User: How does a binder grip a helical surface where oily side chains lie among charges of both signs? The target is the bacterial transposon-encoded protein TnpW, possibly just one domain of it.

Target sequence: MHEEKVTLKLDRYECGIIFHSLKDKRNQLLETNQDTELVEDVLMKVIEGMEQLPEKERKGRWHREER

Starting minibinder: SPEDRVNLEKILNVPRRALRAVSARKLRRLPRAYRRFLRLRRRARGGGASAAEVRRARSIFISRLIEIYYIVRRAMAAQ

Structure prediction before any mutation:
């Protein structure tokens, strides 16, 4: 059997970079009528990962400054 | 329900007010597309939907999310 998986620890900013890059790749594949399945597989992982991130950024600081 | 919602603030890393740039129609279409994808994925495990149907529903959800992403990013840049 070959190597299976790599585990990455990414923050919200890094996930955003990956999301943007894969979004661009998906657009390129669509423009050339190529399959998007693998790119969409990875995109869903990133989207689901970002949705699971905790909401404990400095909400109070940001909210107070915007009041 | 809250479990069926797509949390745009978390996914897009934007304040709630930035979502005001997105029409109510687009905000409703996103969770609908997500729920359809989840339903089809569940049915496919039992043989009641094809892999192609699941992939199509996923592609639609991703398209709707990306539409909202562009609208929000443009609105934030225009401050």
């Amino acid at each position: 059997m070959h190597e299976e998986k790599v585990t990455l620890k990414l923050d919200r900013y890094e996930c955003g970079i990956i999301f943007h890059s894969l979004k661009d790749k998906r657009n390129q594949l669509l423009e050339t009528n190529q399959d998007t399945e693998l790119v969409e597989d990875v995109l869903m992982k990133v989207i689901e990962g970002m949705e699971q991130l905790p909401e404990k950024e400095r909400k109070g600081r940001w909210h107070r400054e915007e009041r | 329900s809250p479990e069926d919602r797509v949390n745009l603030e978390k996914i897009l890393n934007v304040p709630r007010r930035a979502l005001r740039a997105v029409s109510a129609r687009k905000l409703r279409r996103l969770p609908r597309a997500y729920r359809r994808f989840l339903r089809l994925r569940r049915r496919a495990r039992g043989g009641g939907a094809s892999a192609a149907e699941v992939r199509r529903a996923r592609s639609i959800f991703i398209s709707r999310l990306i539409e909202i992403y562009y609208i929000v990013r443009r609105a934030m840049a225009a401050q």

Advisor: It has to cover nonpolar groups, such as target F19, M44 and I47, while compensating nearby charged groups for the water they lose. Every structure and every effect on binding described here comes from computation, not from measurement.

User: The starting design is our baseline. Binder I66, in helix 4, rests against target K23. Is I66W likely to strengthen binding?

Advisor: No, it is predicted to weaken it. The design has no reliable bound arrangement, so its contacts are unknown. Tryptophan may be too bulky for this spot.

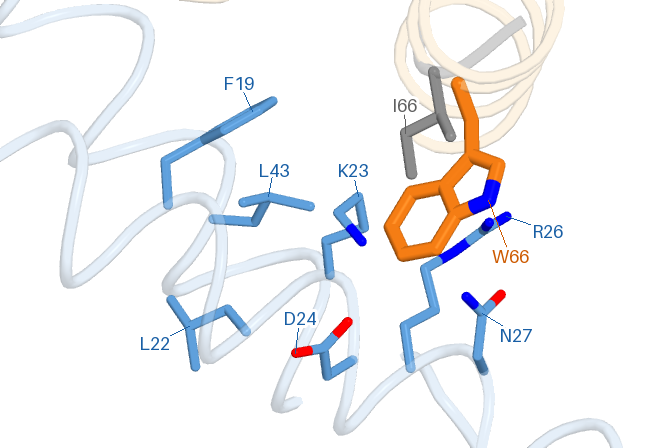
I66W near target F19, K23 and R26, with the old side chain gray, the new one orange and target residues blue. Each close-up shows one of several predicted models, with close polar atoms joined by dashes; the text follows the consensus of the predictions, so the two can differ.

User: Binder S63, on the same helix, hydrogen-bonds to target R26. Which way does binding move, if at all, with S63I?

Advisor: Downward, in the prediction. Again the binder cannot be placed with confidence. Isoleucine has no hydroxyl, so it presumably deprives the arginine of a polar partner while adding bulk.

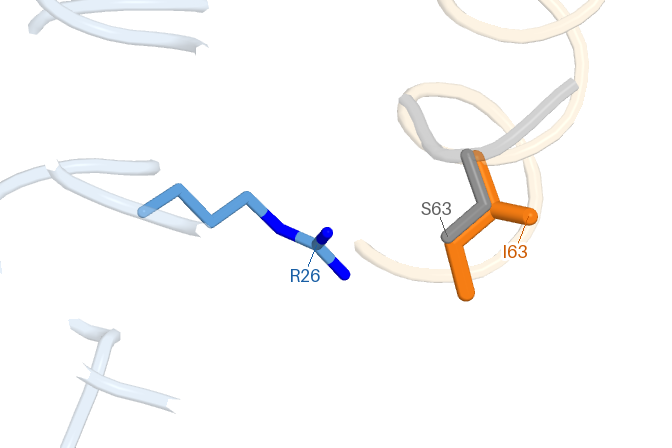
S63I beside target R26.

User: Binder I62, also in helix 4, nestles among target R26, E40, L43 and M44. True or false: I62R changes binding very little.

Advisor: False; predicted binding deteriorates sharply, and no dependable complex emerges. A plausible cause is the cost of burying a long, charged side chain where a compact hydrophobic one fits.

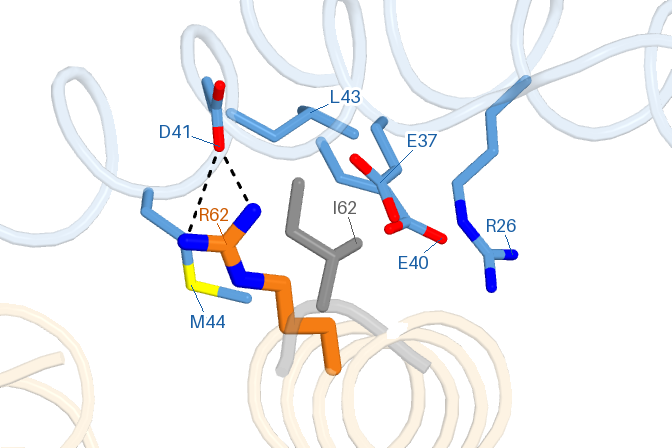
I62R among target R26, E40, L43 and M44.

User: Farther along helix 4, Y70 lies against target K23 and hydrogen-bonds to it. Is Y70E likely to strengthen binding?

Advisor: Yes, the predicted gain is large, and this design becomes the baseline. E70 stays against K23 and forms a salt bridge with it. The binder also shifts: its N7 gains a backbone hydrogen bond to target E51, its Y69 settles against target H20, and its R58 loses a salt bridge to target E40. Charge pairing probably drives the gain, though the shift may contribute.

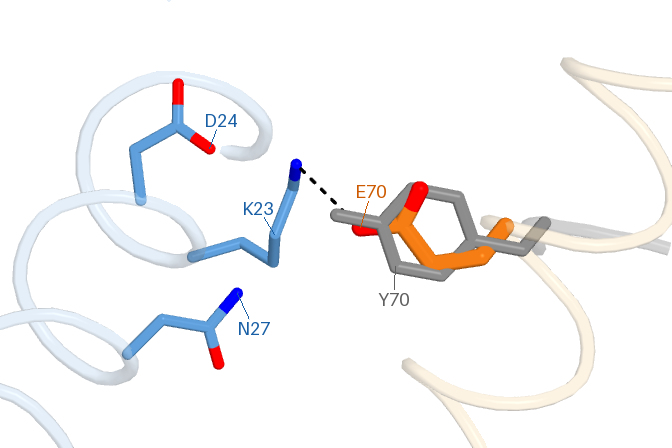
Y70E with target K23, D24 and N27.

User: With binder E70 now paired to target K23, what direction does binding take for E70K?

Advisor: Downward, as modelled, so E70 stays. The lysine makes no lasting target contact, and binder K10 loses its touch on target L53, as does binder S59 a hydrogen bond to target R26. This supports the idea that K23 favors an opposite charge.

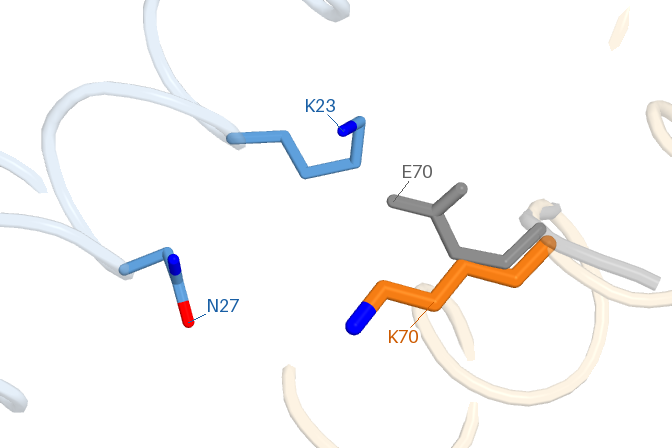
E70K with target K23 and N27.

User: In helix 1, binder N7 has that backbone bond to target E51, plus a hydrogen bond to target E55. True or false: N7H makes little difference.

Advisor: True, by the prediction. The binder shifts, keeping the E51 bond and dropping the one to E55, which therefore seems dispensable. Neutral swaps like this are not carried forward.

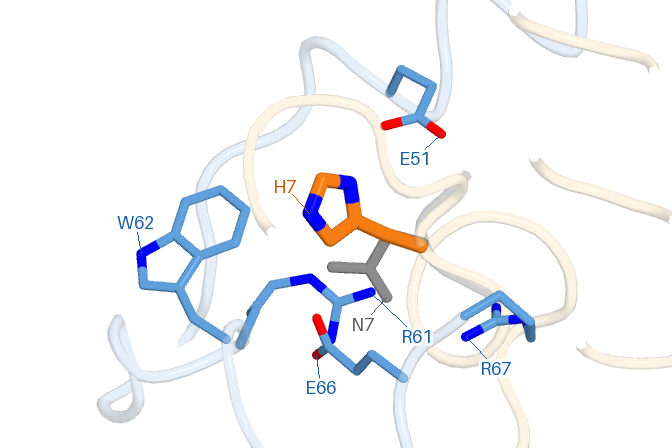
N7H near target E51, R61 and W62, with the old binder laid onto the new pose.

User: Nearby, binder K10 touches target E51 and L53 and hydrogen-bonds to their backbone. Is K10M likely to tighten binding?

Advisor: No, it is expected to be neutral. Methionine gives up those bonds and lies against target R12 and L53, while binder E70 ends up near the like-charged target D24. The new packing may offset the losses.

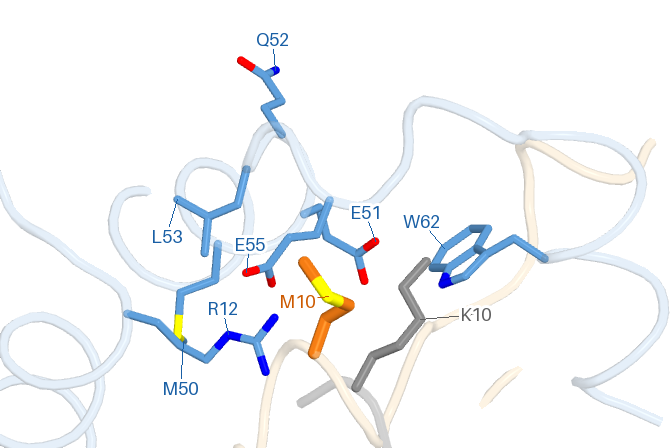
K10M with target R12, E51 and L53.

User: Its neighbor I11 sits against target M50 and E51. Which way does I11W move binding?

Advisor: Neither way, as computed. Tryptophan keeps both contacts and reaches target I47, and binder Y34 now engages E51. However, binder N7, K10 and S59 lose hydrogen bonds involving backbone atoms, so the changes may cancel.

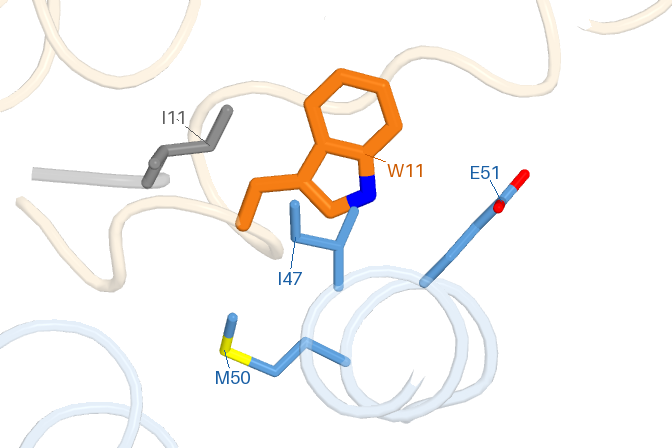
I11W with target I47, M50 and E51.

User: Back in helix 4, S59 hydrogen-bonds to target R26 and E40. True or false: S59E leaves binding much as it is.

Advisor: False; modelled binding deteriorates. The glutamate loses those bonds and presses against E40. Replacing a small hydrogen-bond donor with an acid next to another acid probably introduces repulsion.

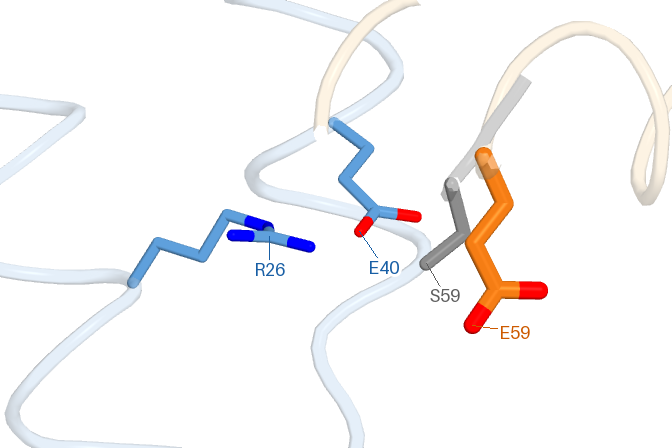
S59E with target R26 and E40.

User: Binder Y69, in helix 4, covers target F19, H20 and K23 and hydrogen-bonds to H20. Is Y69T likely to strengthen binding?

Advisor: No, weaker binding is predicted. Threonine reaches only K23, binder R73 sits close to that same positive charge, and binder S59 loses its bonds to target R26. A short side chain apparently cannot replace the ring's broad surface, even when it carries a hydroxyl.

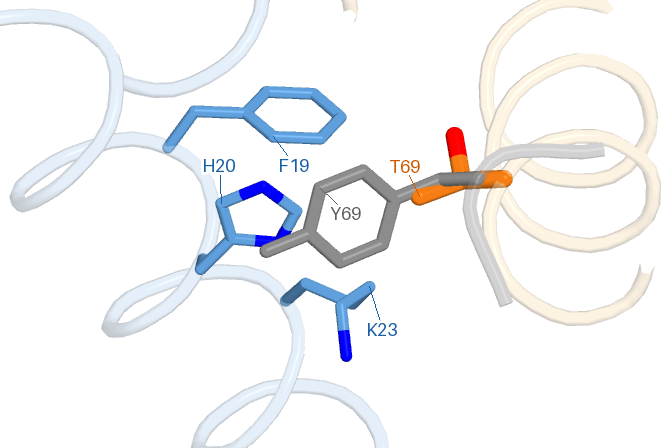
Y69T with target F19, H20 and K23.

User: Early in helix 4, binder R55 lies against target E37 in a salt bridge. What is the direction of any change with R55E?

Advisor: Downward: computed binding deteriorates. The new glutamate still touches E37, but the two now carry the same charge. Turning attraction into repulsion is the likely cause, and the loss of a hydrogen bond from binder S59 to target R26 may add to it.

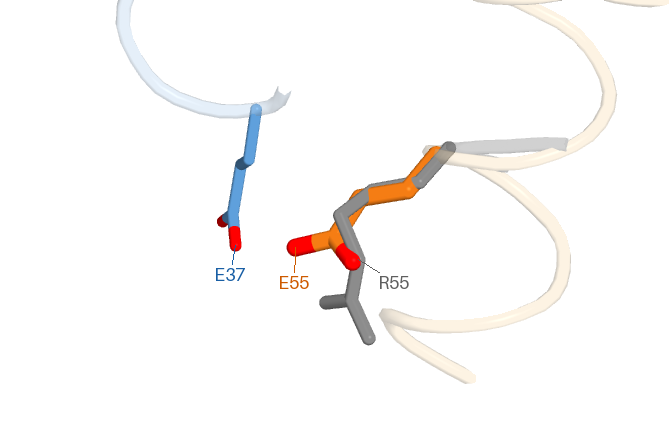
R55E beside target E37.

User: Return to binder S63 and its hydrogen bond to target R26. True or false: S63D changes binding very little.

Advisor: True, in the prediction. Aspartate forms a salt bridge with R26, and binder R58 regains its bridge to target E40. Meanwhile binder S59 loses a bond to R26, and binder I62 parts from target L43. Taken with S63I, this suggests that a small polar residue suits the position, with no net benefit from charge.

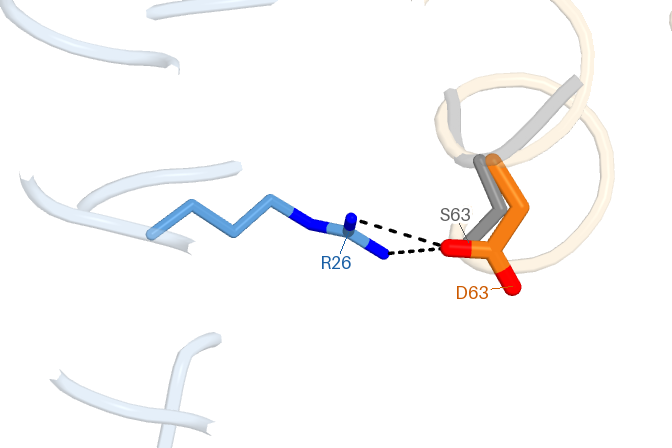
S63D beside target R26.

User: The baseline still has I11 against target M50 and E51. Is I11H likely to improve binding?

Advisor: No, the modelled effect is neutral. The binder shifts and histidine only grazes target R12. Binder L8 and Y34 take up contact with E51 as N7 and K10 let go, so other residues seem able to compensate.

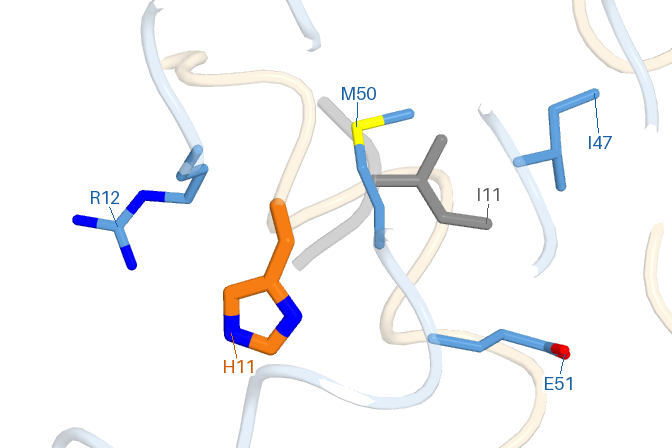
I11H with target R12, I47, M50 and E51.

User: Binder Y34, in helix 3, has no consistent target contact in the baseline. Which way, if any, does binding go with Y34R?

Advisor: Upward: predicted binding improves, and Y34R joins Y70E in the baseline. Arginine forms a salt bridge with target E51, while binder N7 loses its backbone bond to that residue. The long, positive side chain probably suits this acid better than tyrosine does.

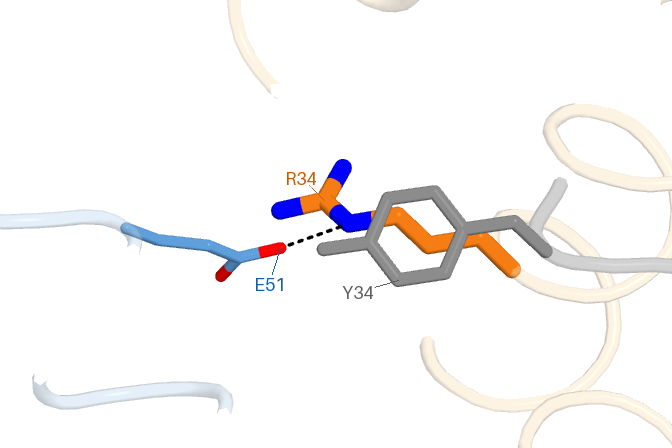
Y34R beside target E51.

User: Binder R5, in helix 1, has no regular partner on the target. True or false: R5E hardly alters binding.

Advisor: True, as computed. Glutamate finds no partner either, so the charge reversal presumably lies too far from the target to matter.

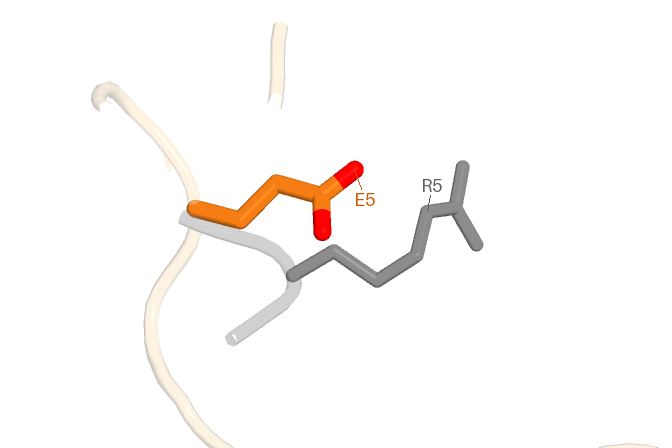
R5E, with no target residue close enough to be drawn.

User: Binder Y69 still spans target F19, H20 and K23, with its hydrogen bond to H20. Is Y69S likely to strengthen binding?

Advisor: No, it is expected to weaken it. Serine only brushes F19 and H20, and binder K10 loses contact with target E55. Both small hydroxyl residues fall short here, which points to the value of tyrosine's reach and aromatic surface.

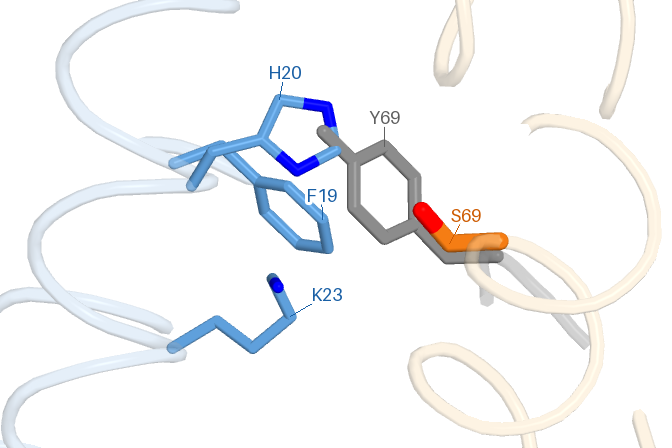
Y69S with target F19, H20 and K23.

User: In helix 2, binder A18 makes no sustained contact with the target. In which direction does A18Q take binding?

Advisor: No change is predicted. Glutamine is longer and can form hydrogen bonds, but it does not engage the target either, probably because the position lies outside the interface.

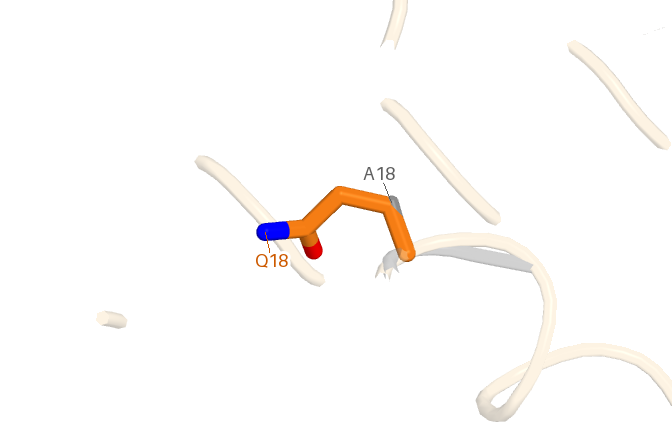
A18Q, with the old binder laid onto the new pose and no target residue near enough to draw.

User: Binder K10 now touches target E51 and E55 and hydrogen-bonds to the E51 backbone. True or false: K10R has little effect.

Advisor: True; modelled binding is about the same. The arginine trades those contacts for a backbone hydrogen bond with target R12. As with methionine, the particular contacts at this position appear replaceable.

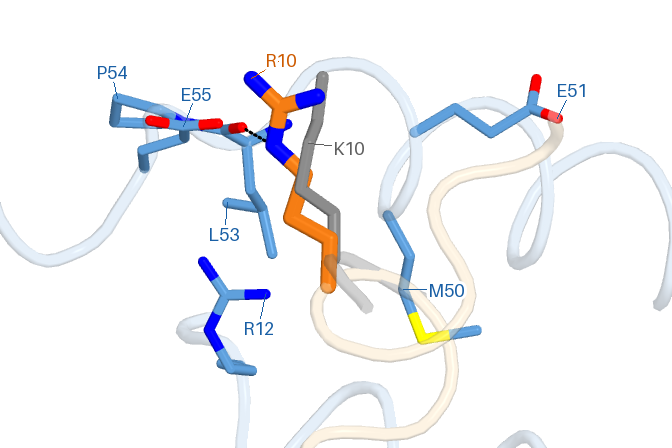
K10R with target R12, E51 and E55.

User: Binder R58, in helix 4, lies across target E40, D41 and M44, forms a salt bridge with D41 and hydrogen-bonds to the backbone of target E37. Is R58K likely to strengthen binding?

Advisor: No, the prediction is neutral. Lysine keeps only the D41 bridge and the contact with M44. A positive tip on a long hydrocarbon stem may be enough here.

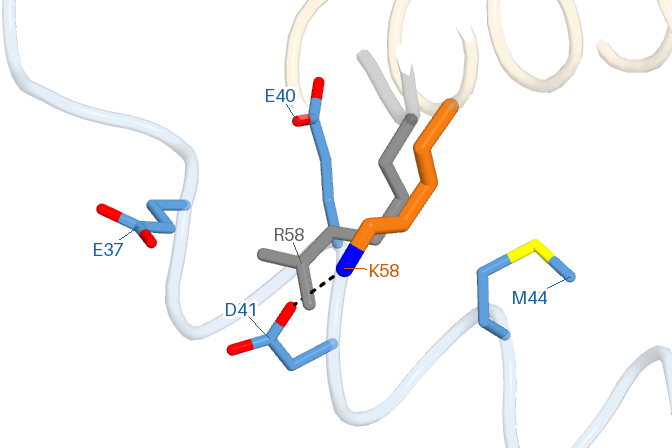
R58K with target E37, E40, D41 and M44.

User: Which design comes out best overall?

Advisor: The one carrying Y70E and Y34R. Its interface is modelled with confidence, and its predicted binding is far better than that of the start.

Final minibinder: SPEDRVNLEKILNVPRRALRAVSARKLRRLPRARRRFLRLRRRARGGGASAAEVRRARSIFISRLIEIYEIVRRAMAAQ

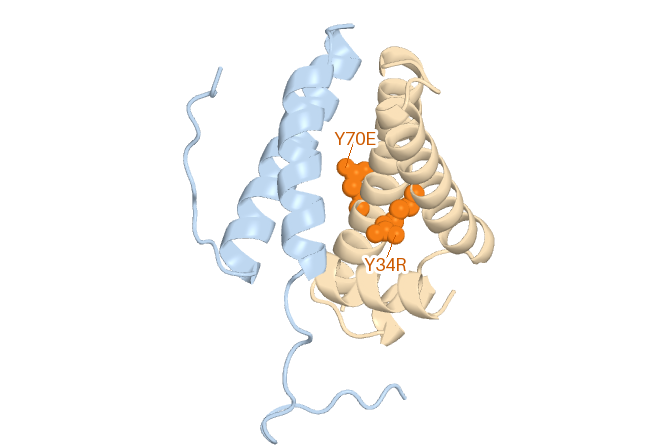
The whole final complex, with the target pale blue, the binder pale orange and the side chains changed by Y34R and Y70E as orange spheres.

User: So what does this target want from a binder?

Advisor: The predictions favor an interface carried by binder helix 4, with hydrophobic packing flanked by matched charges. They favor keeping isoleucine at 62 and 66, and tyrosine at 69 to span target F19, H20 and K23. Binder F61 and L65 also cover the nonpolar patch, though no swap tests them.

Around that core, they favor an acid at binder position 70 for target K23, and positive side chains at 34, 55 and 58 for target E51, E37 and D41, respectively. Small polar residues suit binder positions 59 and 63, beside target R26. Positions 7, 10 and 11 in helix 1 tolerate the swaps tried, without gain.

The changes to avoid, by these predictions, are arginine at binder position 62, a bulky ring at 66, a hydrophobic residue at 63, a short side chain at 69, and any charge at 55, 59 or 70 that faces its like on target E37, E40 or K23.